The target is an AraC effector-binding domain-containing protein from Gammaproteobacteria.

Target sequence: MEVVEVKGFEIQGLILRTRNEIEMNPETANIPKHVEYVDSNLVIDYQSGARAYSVYCNYESDVNGYFDVLMGSNEVSSSNIELSSVSVVSGSYLKFESEGEFPTAVIAAWQSVWSYFGSPNCAHERAYTTDFEQYDSATKVSVYIALK

Starting nanobody, numbered sequentially along its chain: EVQLLESGGGEVQPGGSLRLSCAASGFTFKDYLMSWYRQAPGKQREWVSTIPPEGGTFYAESVKGRFTISRDNAKNTLYLQMSSLRAEDTAVYYCAAAQGAGGSGFYYYNEDNAYWGQGTLVTVKP

Folding the sequences together gives this model.
């Protein structure tokens, strides 16, 4: 992991408002269904250099409150439905990289996030502005966590 | 070798209490989402409770206020304190572990838990 400076940018996609209490119950979890919904309604032209993103934003409080997740791209080729837009906030982020088969690699990146921020030795504090997953390739993902 | 070994099941009267334990080995316990599930005879297995590495505790509506999930990371042990037990709580209770993300990333926890115990039977007498 490393601290990086991120210049803000826009992501278009489909948005879901949820919270961890909803997501940790498999009978009420919405995020897996939202992934299918996005896959069915957006086309991303990876050959143009576009990347897939998931952006977590509009936090009510912290990990225990409601938040939005927008799944989309920095450049969407086409869409069956109207898209939402979100701005990734400029600032300092802690970057967690993972490589391997998805979703295992994505899960591993988030486990590193939890392990670090759950540690009593953690030197950073989350800002809860915007956090995001950047899909660097078919086998590499970077999770960026906004810092205060 | 991963092992999840449940204990503490048994027979109890309605309104009674039991404490279930799940001893874990073979993985980094503190980094896993730990859950309890249950399966009543003739029914599908249902989620009961989850405790992530961070971020609090989570419960099915049917058990809120009656069950308490906890973990002891030093002992690699998951617990379920059950109180005010009812006949509908009769089931085999399973300990489960998953490598899932917590916080805003919990959605990449796939629907299948990575590891399952063999279960412990709880019978609440009619």
């Amino acid at each position: 992991m490393e601290v990086v400076e991120v210049k803000g940018f826009e992501i278009q996609g489909l948005i879901l408002r949820t919270r961890n209490e909803i997501e940790m119950n498999p009978e009420t979890a919405n995020i897996p269904k939202h992934v299918e919904y996005v896959d069915s309604n957006l086309v991303i032209d990876y050959q143009s250099g576009a990347r897939a993103y998931s952006v977590y934003c509009n936090y009510e409080s912290d990990v225990n409150g409601y938040f939005d997740v927008l799944m989309g791209s920095n450049e969407v080729s086409s869409s069956n439905i109207e898209l939402s837009s979100v701005s990734v906030v400029s600032g300092s982020y802690l970057k967690f990289e993972s490589e391997g088969e998805f979703p295992t690699a994505v899960i591993a990146a988030w486990q590193s996030v939890w392990s670090y921020f759950g540690s009593p030795n953690c030197a950073h504090e989350r800002a809860y502005t915007t956090d995001f997953e950047q899909y660097d390739s078919a086998t590499k993902v970077s999770v960026y966590i906004a810092l205060k | 070798e991963v092992q999840l070994l449940e204990s503490g099941g048994g027979e109890v009267q309605p309104g009674g209490s039991l404490r279930l334990s799940c001893a874990a080995s073979g993985f980094t316990f503190k980094d896993y989402l730990m859950s309890w599930y249950r399966q009543a005879p003739g029914k599908q297995r249902e989620w009961v409770s989850t405790i992530p590495p961070e971020g609090g505790t989570f419960y099915a509506e049917s058990v809120k206020g009656r069950f308490t999930i906890s973990r002891d990371n030093a002992k690699n042990t998951l617990y379920l304190q059950m109180s005010s037990l009812r006949a509908e709580d009769t089931a085999v209770y399973y300990c489960a572990a998953a490598q899932g993300a917590g916080g805003s990333g919990f959605y990449y926890y796939n629907e299948d838990n990575a590891y399952w115990g063999q279960g412990t039977l709880v019978t609440v007498k009619p």

All structures and outcomes here are computed rather than measured, and real binding may differ.

Mutant with F58Y, G103P and F106Y. Verdict: predicted to stabilize binding. In CDR2, Y58 keeps its packing against target N20, E21 and M24 and, now bearing a hydroxyl, hydrogen-bonds to N20 and N64. In CDR3, P103 trades glycine's backbone hydrogen bond to target N20 for nonpolar contact with Y56, V63, F67 and W110. Binder Y106 only grazes target E23, where phenylalanine rested on E23 and M24, and binder S104 lets go of target Y56 and Y59. No single mutation can be credited, and all three carry forward.

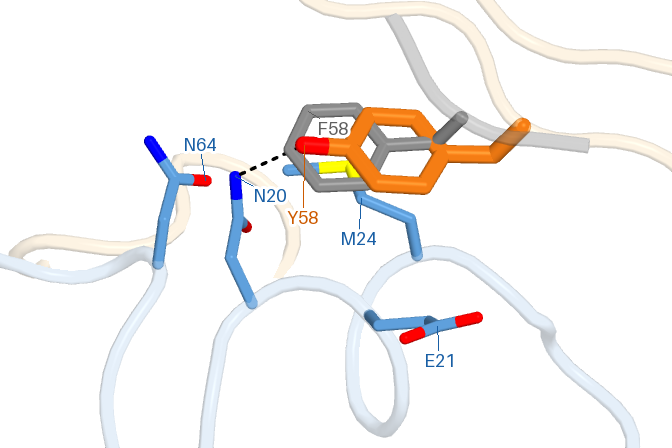
F58Y, with the old side chain gray, the new one orange and target N20, E21, M24 and N64 blue. The close-ups each come from a single predicted structure, whose polar contacts are dashed; some don't hold up in repeat predictions, and the text doesn't count them.

D31L in the binder: likely a better binder than the running best. The CDR1 aspartate hardly reaches target Q111, whereas leucine lies against both Q111 and S115. A nonpolar side chain probably covers this helix face without the cost of stripping water from a charge. L31 is kept.

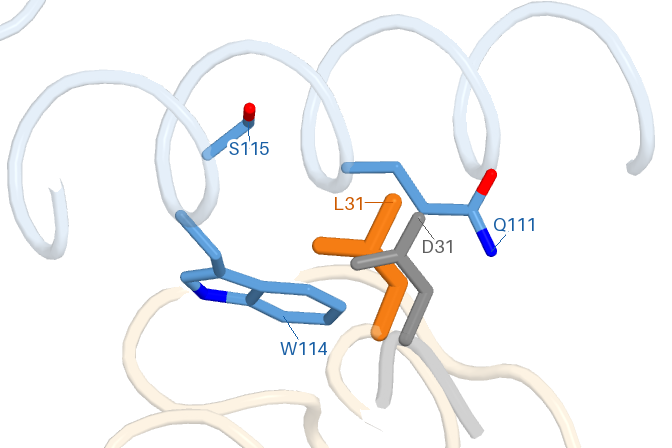
D31L beside target Q111, W114 and S115.

Judged against the running best, L31N is predicted to diminish binding. Asparagine retains the contact with target Q111 but loses S115. It is close to leucine in size and polar like the original aspartate, which suggests that hydrophobic character matters here. Leucine stays.

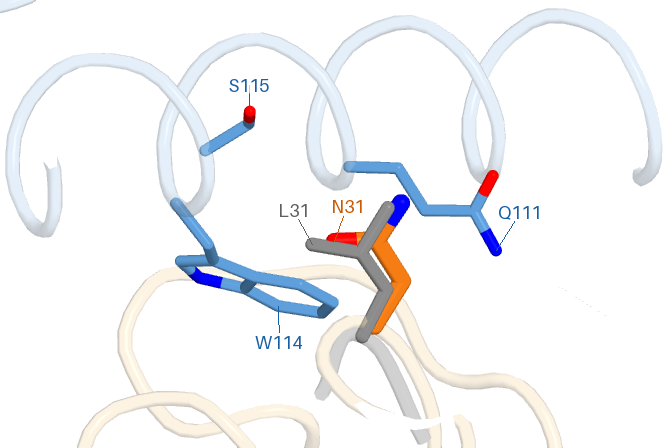
L31N with target Q111, W114 and S115.

With Y106R, the binder's modelled hold on the target is about unchanged. Tyrosine, which in the running best rests on target P32, gives way to an arginine that contacts E23, M24 and A29 and hydrogen-bonds to the backbone of E23 and M24. Binder Y107 also picks up target I31 and M71, and binder Y108 picks up target V106. The cost of ordering and desolvating arginine may cancel these gains. Y106 stays.

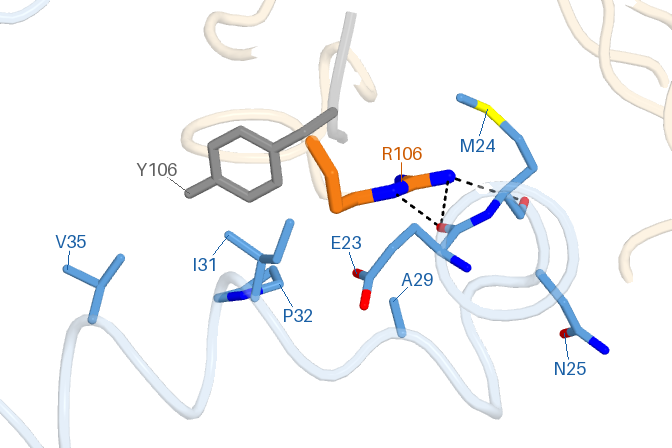
Y106R near target E23, M24, A29 and P32.

Together, E54L, G102M and Y107M likely make a far looser binder than the running best. L54 touches target W114 and S115 but cannot replace glutamate's hydrogen bond to W114 or its salt bridge with R126. M102 presses on target V106 where glycine made only glancing contacts, and M107, replacing a tyrosine with no consistent partner, skims target E23, M24 and P32. The binder shifts, forming new CDR3 contacts but losing others, including the bond from its Y58 to target N64. The blame cannot be divided, and none is kept.

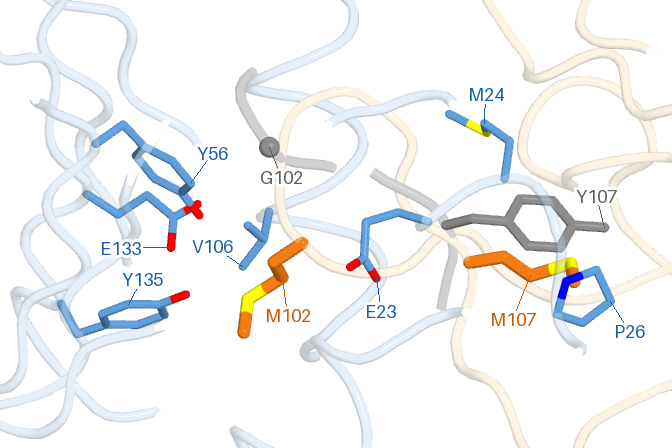
Y107M and G102M, with target residues including E23, M24, Y56, V106 and E133.

The binder with S104G is a stronger predicted hit than the running best. Serine's hydrogen bond to target N20 goes, and glycine merely brushes N20, M24, V63 and W114. The gains lie elsewhere: binder L31, E54 and Y107 now reach target W114, V63 and I31, respectively. Removing the side chain may give CDR3 the room or backbone freedom to let the whole binder settle. G104 carries forward.

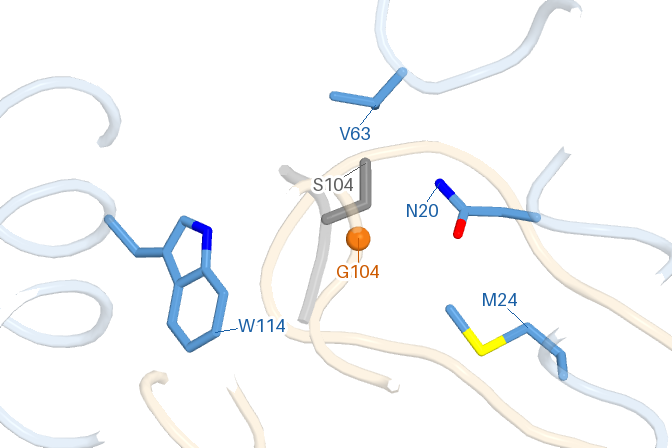
S104G among target N20, M24, V63 and W114.

Mutant with G55M, Q99T and G104Q. Verdict: predicted to destabilize binding severely. Both glycines made only light contact. Now M55 leans on target W114, and Q104 fits against target Y56, Y59, F67 and W110, hydrogen-bonding to Y59. The shorter T99 largely gives up target I107. The binder moves, its P53 leaves target W114, and its E54 loses target V63 and the bond to W114. The added bulk may displace a better arrangement, though no mutation is isolated. All are dropped.

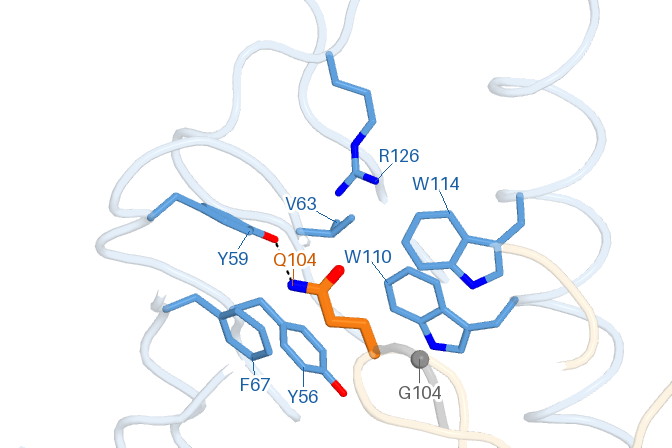
G104Q near target Y56, Y59, F67 and W110, with the old binder laid onto the new pose.

G55S in the binder: likely a poorer binder than the running best. Glycine sits at the fringe of target V63 and N64. Serine hydrogen-bonds to N64, but neighbouring binder G56 loses its backbone bond to that same residue. The exchange appears unfavorable, perhaps because this CDR2 turn needs a shape that glycine adopts more easily. G55 stays.

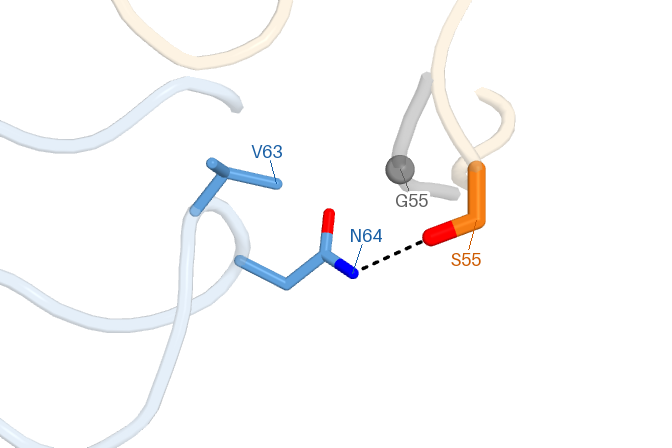
G55S next to target V63 and N64.

Judged against the running best, E54D is expected to diminish binding greatly. Glutamate lies along target V63 and W114, hydrogen-bonds to W114 and forms a salt bridge with R126. Aspartate keeps only the packing on W114, and the backbone bonds from binder G56 to target N64 and binder P103 to target N20 also go. The charge is the same, so the reach of one extra methylene seems to matter. E54 stays.

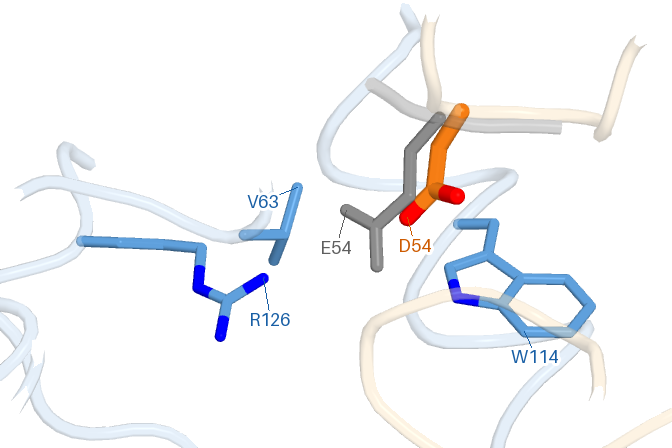
E54D with target V63, W114 and R126.

With Y107F, the computed hold on the target stays much the same. Both rings contact target I31 and M71, and phenylalanine exchanges V35 for Y56, F67 and V69. The hydroxyl looks dispensable on this largely hydrophobic patch, yet the wider contact brings no clear benefit. The running best keeps Y107.

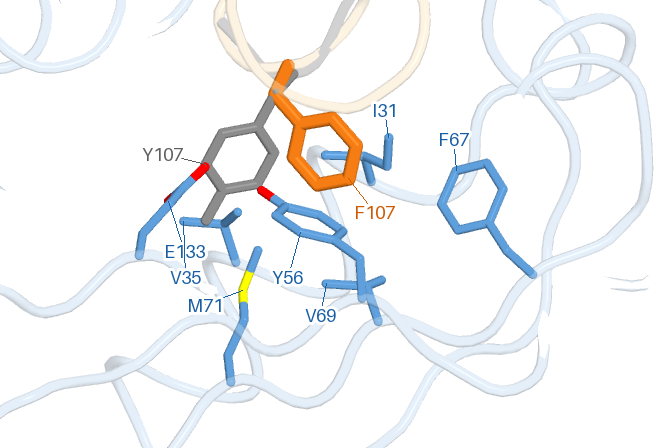
Y107F among target I31, V35, Y56, F67, V69 and M71.

G102Y likely makes the binder far looser than the running best. Glycine lies just within reach of target Y56, W110, W114 and E133, while tyrosine ends up only grazing V35. The binder is repositioned, and its L31 loses the packing on target Q111, W114 and S115, gaining a backbone bond to Q111 instead. There is probably no room for a ring in the original pose. G102 stays.

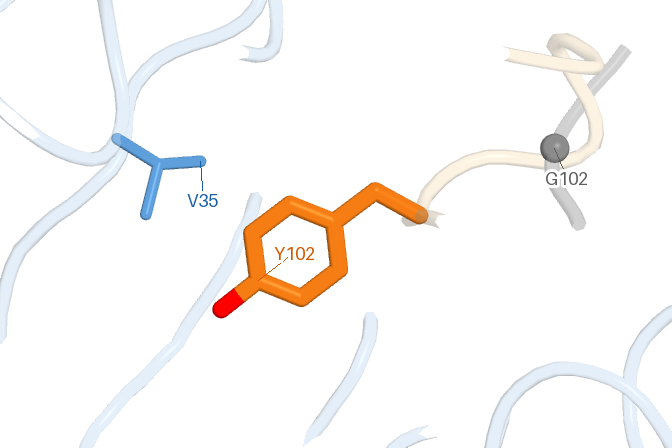
G102Y and target V35, with the old binder superimposed on the new pose.

The binder with T50N, G105N and Y107W is a weaker predicted hit than the running best. Faint contacts become firmer: N50 rests on target M24 and bonds to its backbone, and N105 meets target W114. W107 keeps target I31 and V35 but swaps M71 for V106. Meanwhile binder P103 loses its backbone bond to target N20, hinting that the larger residues disturb CDR3. Their separate effects are unknown, and none is kept.

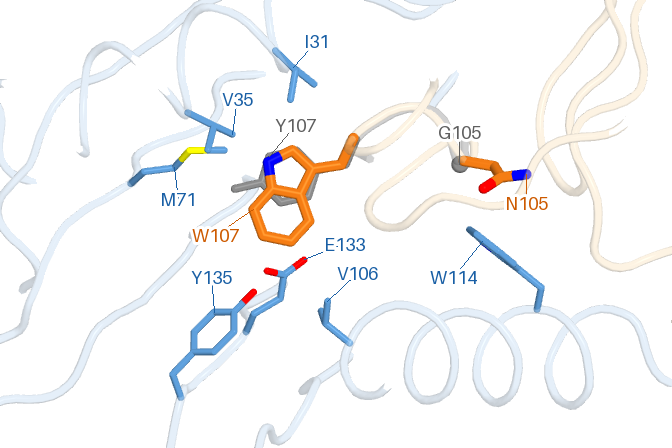
Y107W and G105N near target I31, V35, M71, V106 and W114.

Mutant with G105I. Verdict: predicted to be strongly destabilizing for binding. Where glycine scarcely meets target W114, isoleucine packs against M24 and W114. Its neighbours rearrange, however: binder Y106 moves from target E23 to P32, and binder Y107 loses target I31. A stiff, β-branched residue plausibly distorts the loop at a cost greater than its own contacts repay. G105 stays.

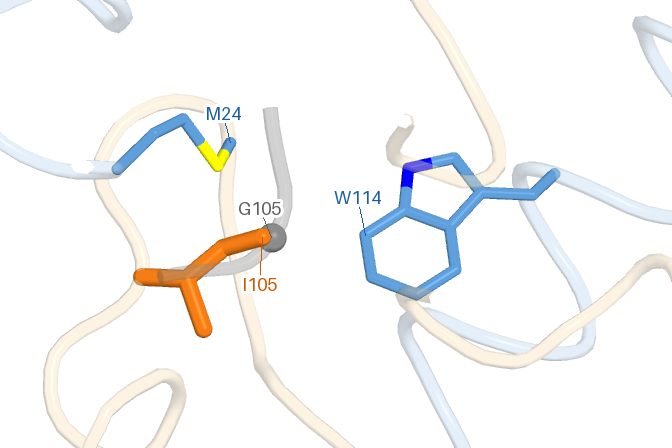
G105I with target M24 and W114, the old binder overlaid on the new pose.

G102P in the binder: likely a much poorer binder than the running best. Proline, like glycine, makes only slight contact with target W110 and W114. Yet the pose changes: binder L31 leaves target W114, and binder E54 loses target V63 and its bond to W114. Since tyrosine also fares badly here, the position seems to need glycine's small size, its flexibility or both. The mutation is dropped.

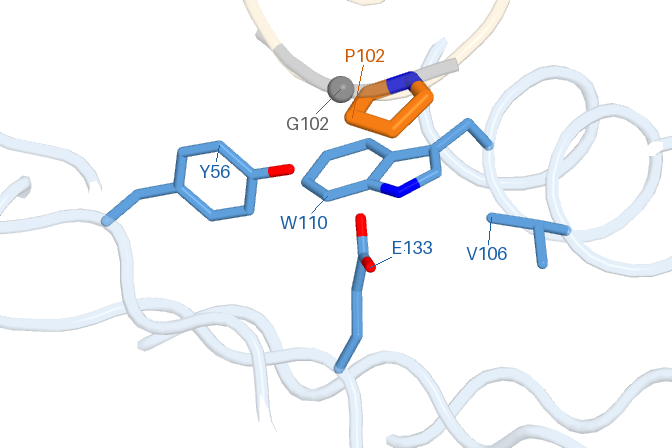
G102P near target Y56, V106, W110 and E133.

Judged against the running best, Y108F confers no clear change in predicted binding. The ring stays on target P103 and V106 and adds target I107. These partners are all nonpolar, so the ring probably does the work with little help from the hydroxyl. Y108 stays.

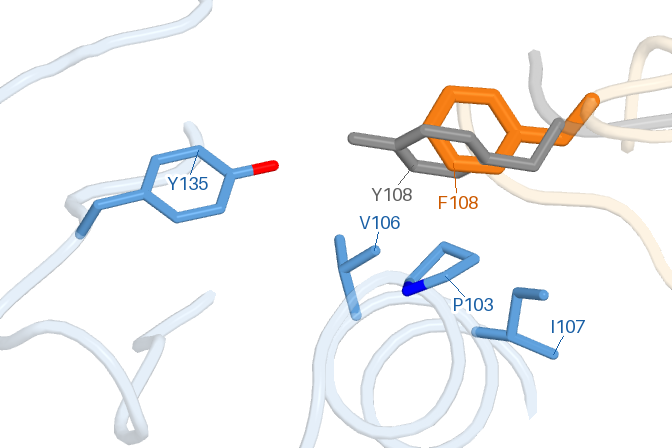
Y108F beside target P103, V106, I107 and Y135.

With P53L, the modelled hold on the target loosens. Leucine contacts target W114 as proline does, but binder L31 loses that tryptophan. Target N20 gains a hydrogen bond from the backbone of binder E54 and loses the one from binder P103. Proline's rigid ring may hold CDR2 in a shape that suits the other loops. P53 stays.

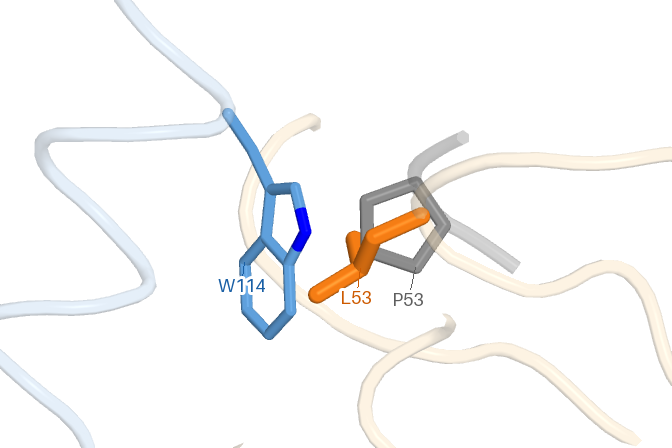
P53L against target W114.

Combined, E54D, Y107T and Y108L likely make the binder looser than the running best. D54 again touches target W114 without the hydrogen bond, the V63 contact or the R126 salt bridge. T107 keeps target I31 and exchanges V35 and M71 for Y56, while L108 moves from target P103 and V106 to I107. E54D alone does greater harm and could account for the decline, but the contacts do not clearly explain the milder result here. None is kept.

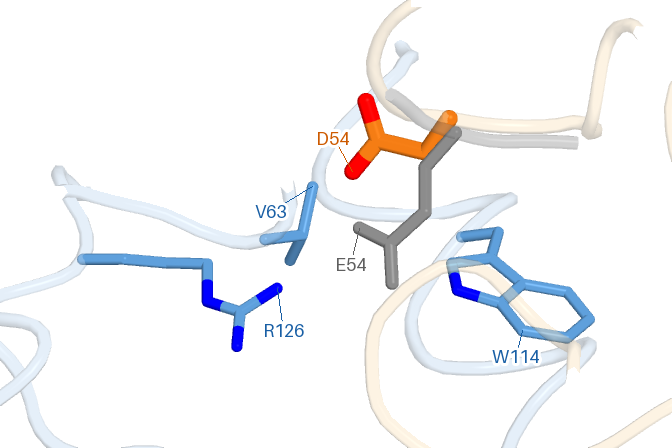
E54D in the triple mutant, with target V63, W114 and R126.

The binder with G56S is a far weaker predicted hit than the running best. Glycine's backbone hydrogen bond to target N64 fades to a marginal contact. Binder L31 loses target W114, and binder E54 loses target V63 and its bond to W114, which now bonds to the backbone of binder P103. Even a small side chain apparently reshapes this turn enough to unseat nearby residues. G56 stays.

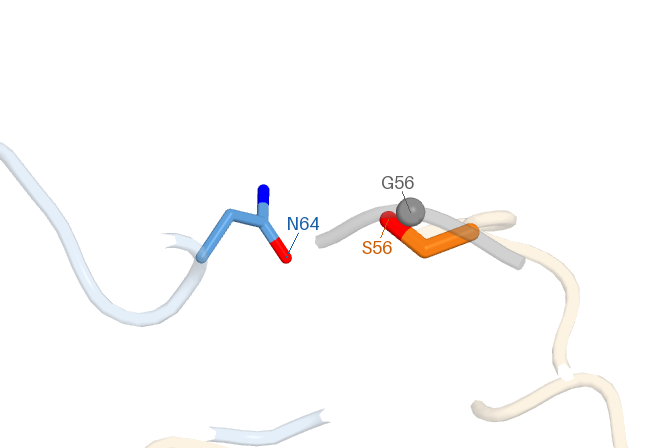
G56S next to target N64.

The best design overall carries D31L, F58Y, G103P, S104G and F106Y. It is predicted to bind far better than the start, and its interface is modelled with confidence.

Final sequence: EVQLLESGGGEVQPGGSLRLSCAASGFTFKLYLMSWYRQAPGKQREWVSTIPPEGGTYYAESVKGRFTISRDNAKNTLYLQMSSLRAEDTAVYYCAAAQGAGPGGYYYYNEDNAYWGQGTLVTVKP

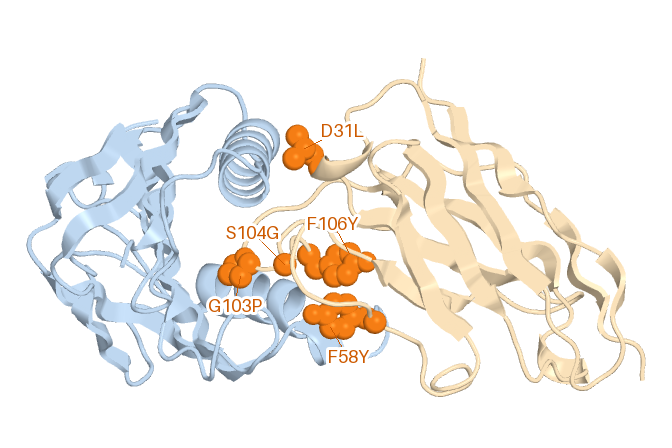
The final complex, with the target pale blue, the binder pale orange and side chains that differ from the start as orange spheres.

The predictions favor a binder that surrounds target W114 and M24. Around W114, they favor a hydrophobic L31, a rigid P53 and a glutamate at 54 long enough to bond to the tryptophan and pair with target R126. Target M24 is covered by binder L33, W47, P52, Y58 and Y106, with Y58 also bonding to target N64 and binder K64 pairing with target E21. In CDR3, P103 sits against target Y56, V63, F67 and W110, although its benefit is never separated from that of Y58 and Y106. Binder Q99 and A101 cover target I107. Either tyrosine or phenylalanine suits the hydrophobic patches under binder positions 107 and 108, and position 106 tolerates arginine.

The predictions also favor glycine at binder positions 55, 56, 102, 104 and 105, probably to preserve loop shape and a close approach. They disfavor side chains at those sites, a shorter acid at 54, leucine at 53 and a small polar residue at 31. On this target, a new local contact tends not to pay when it displaces the existing bonds to target N20, N64 or W114.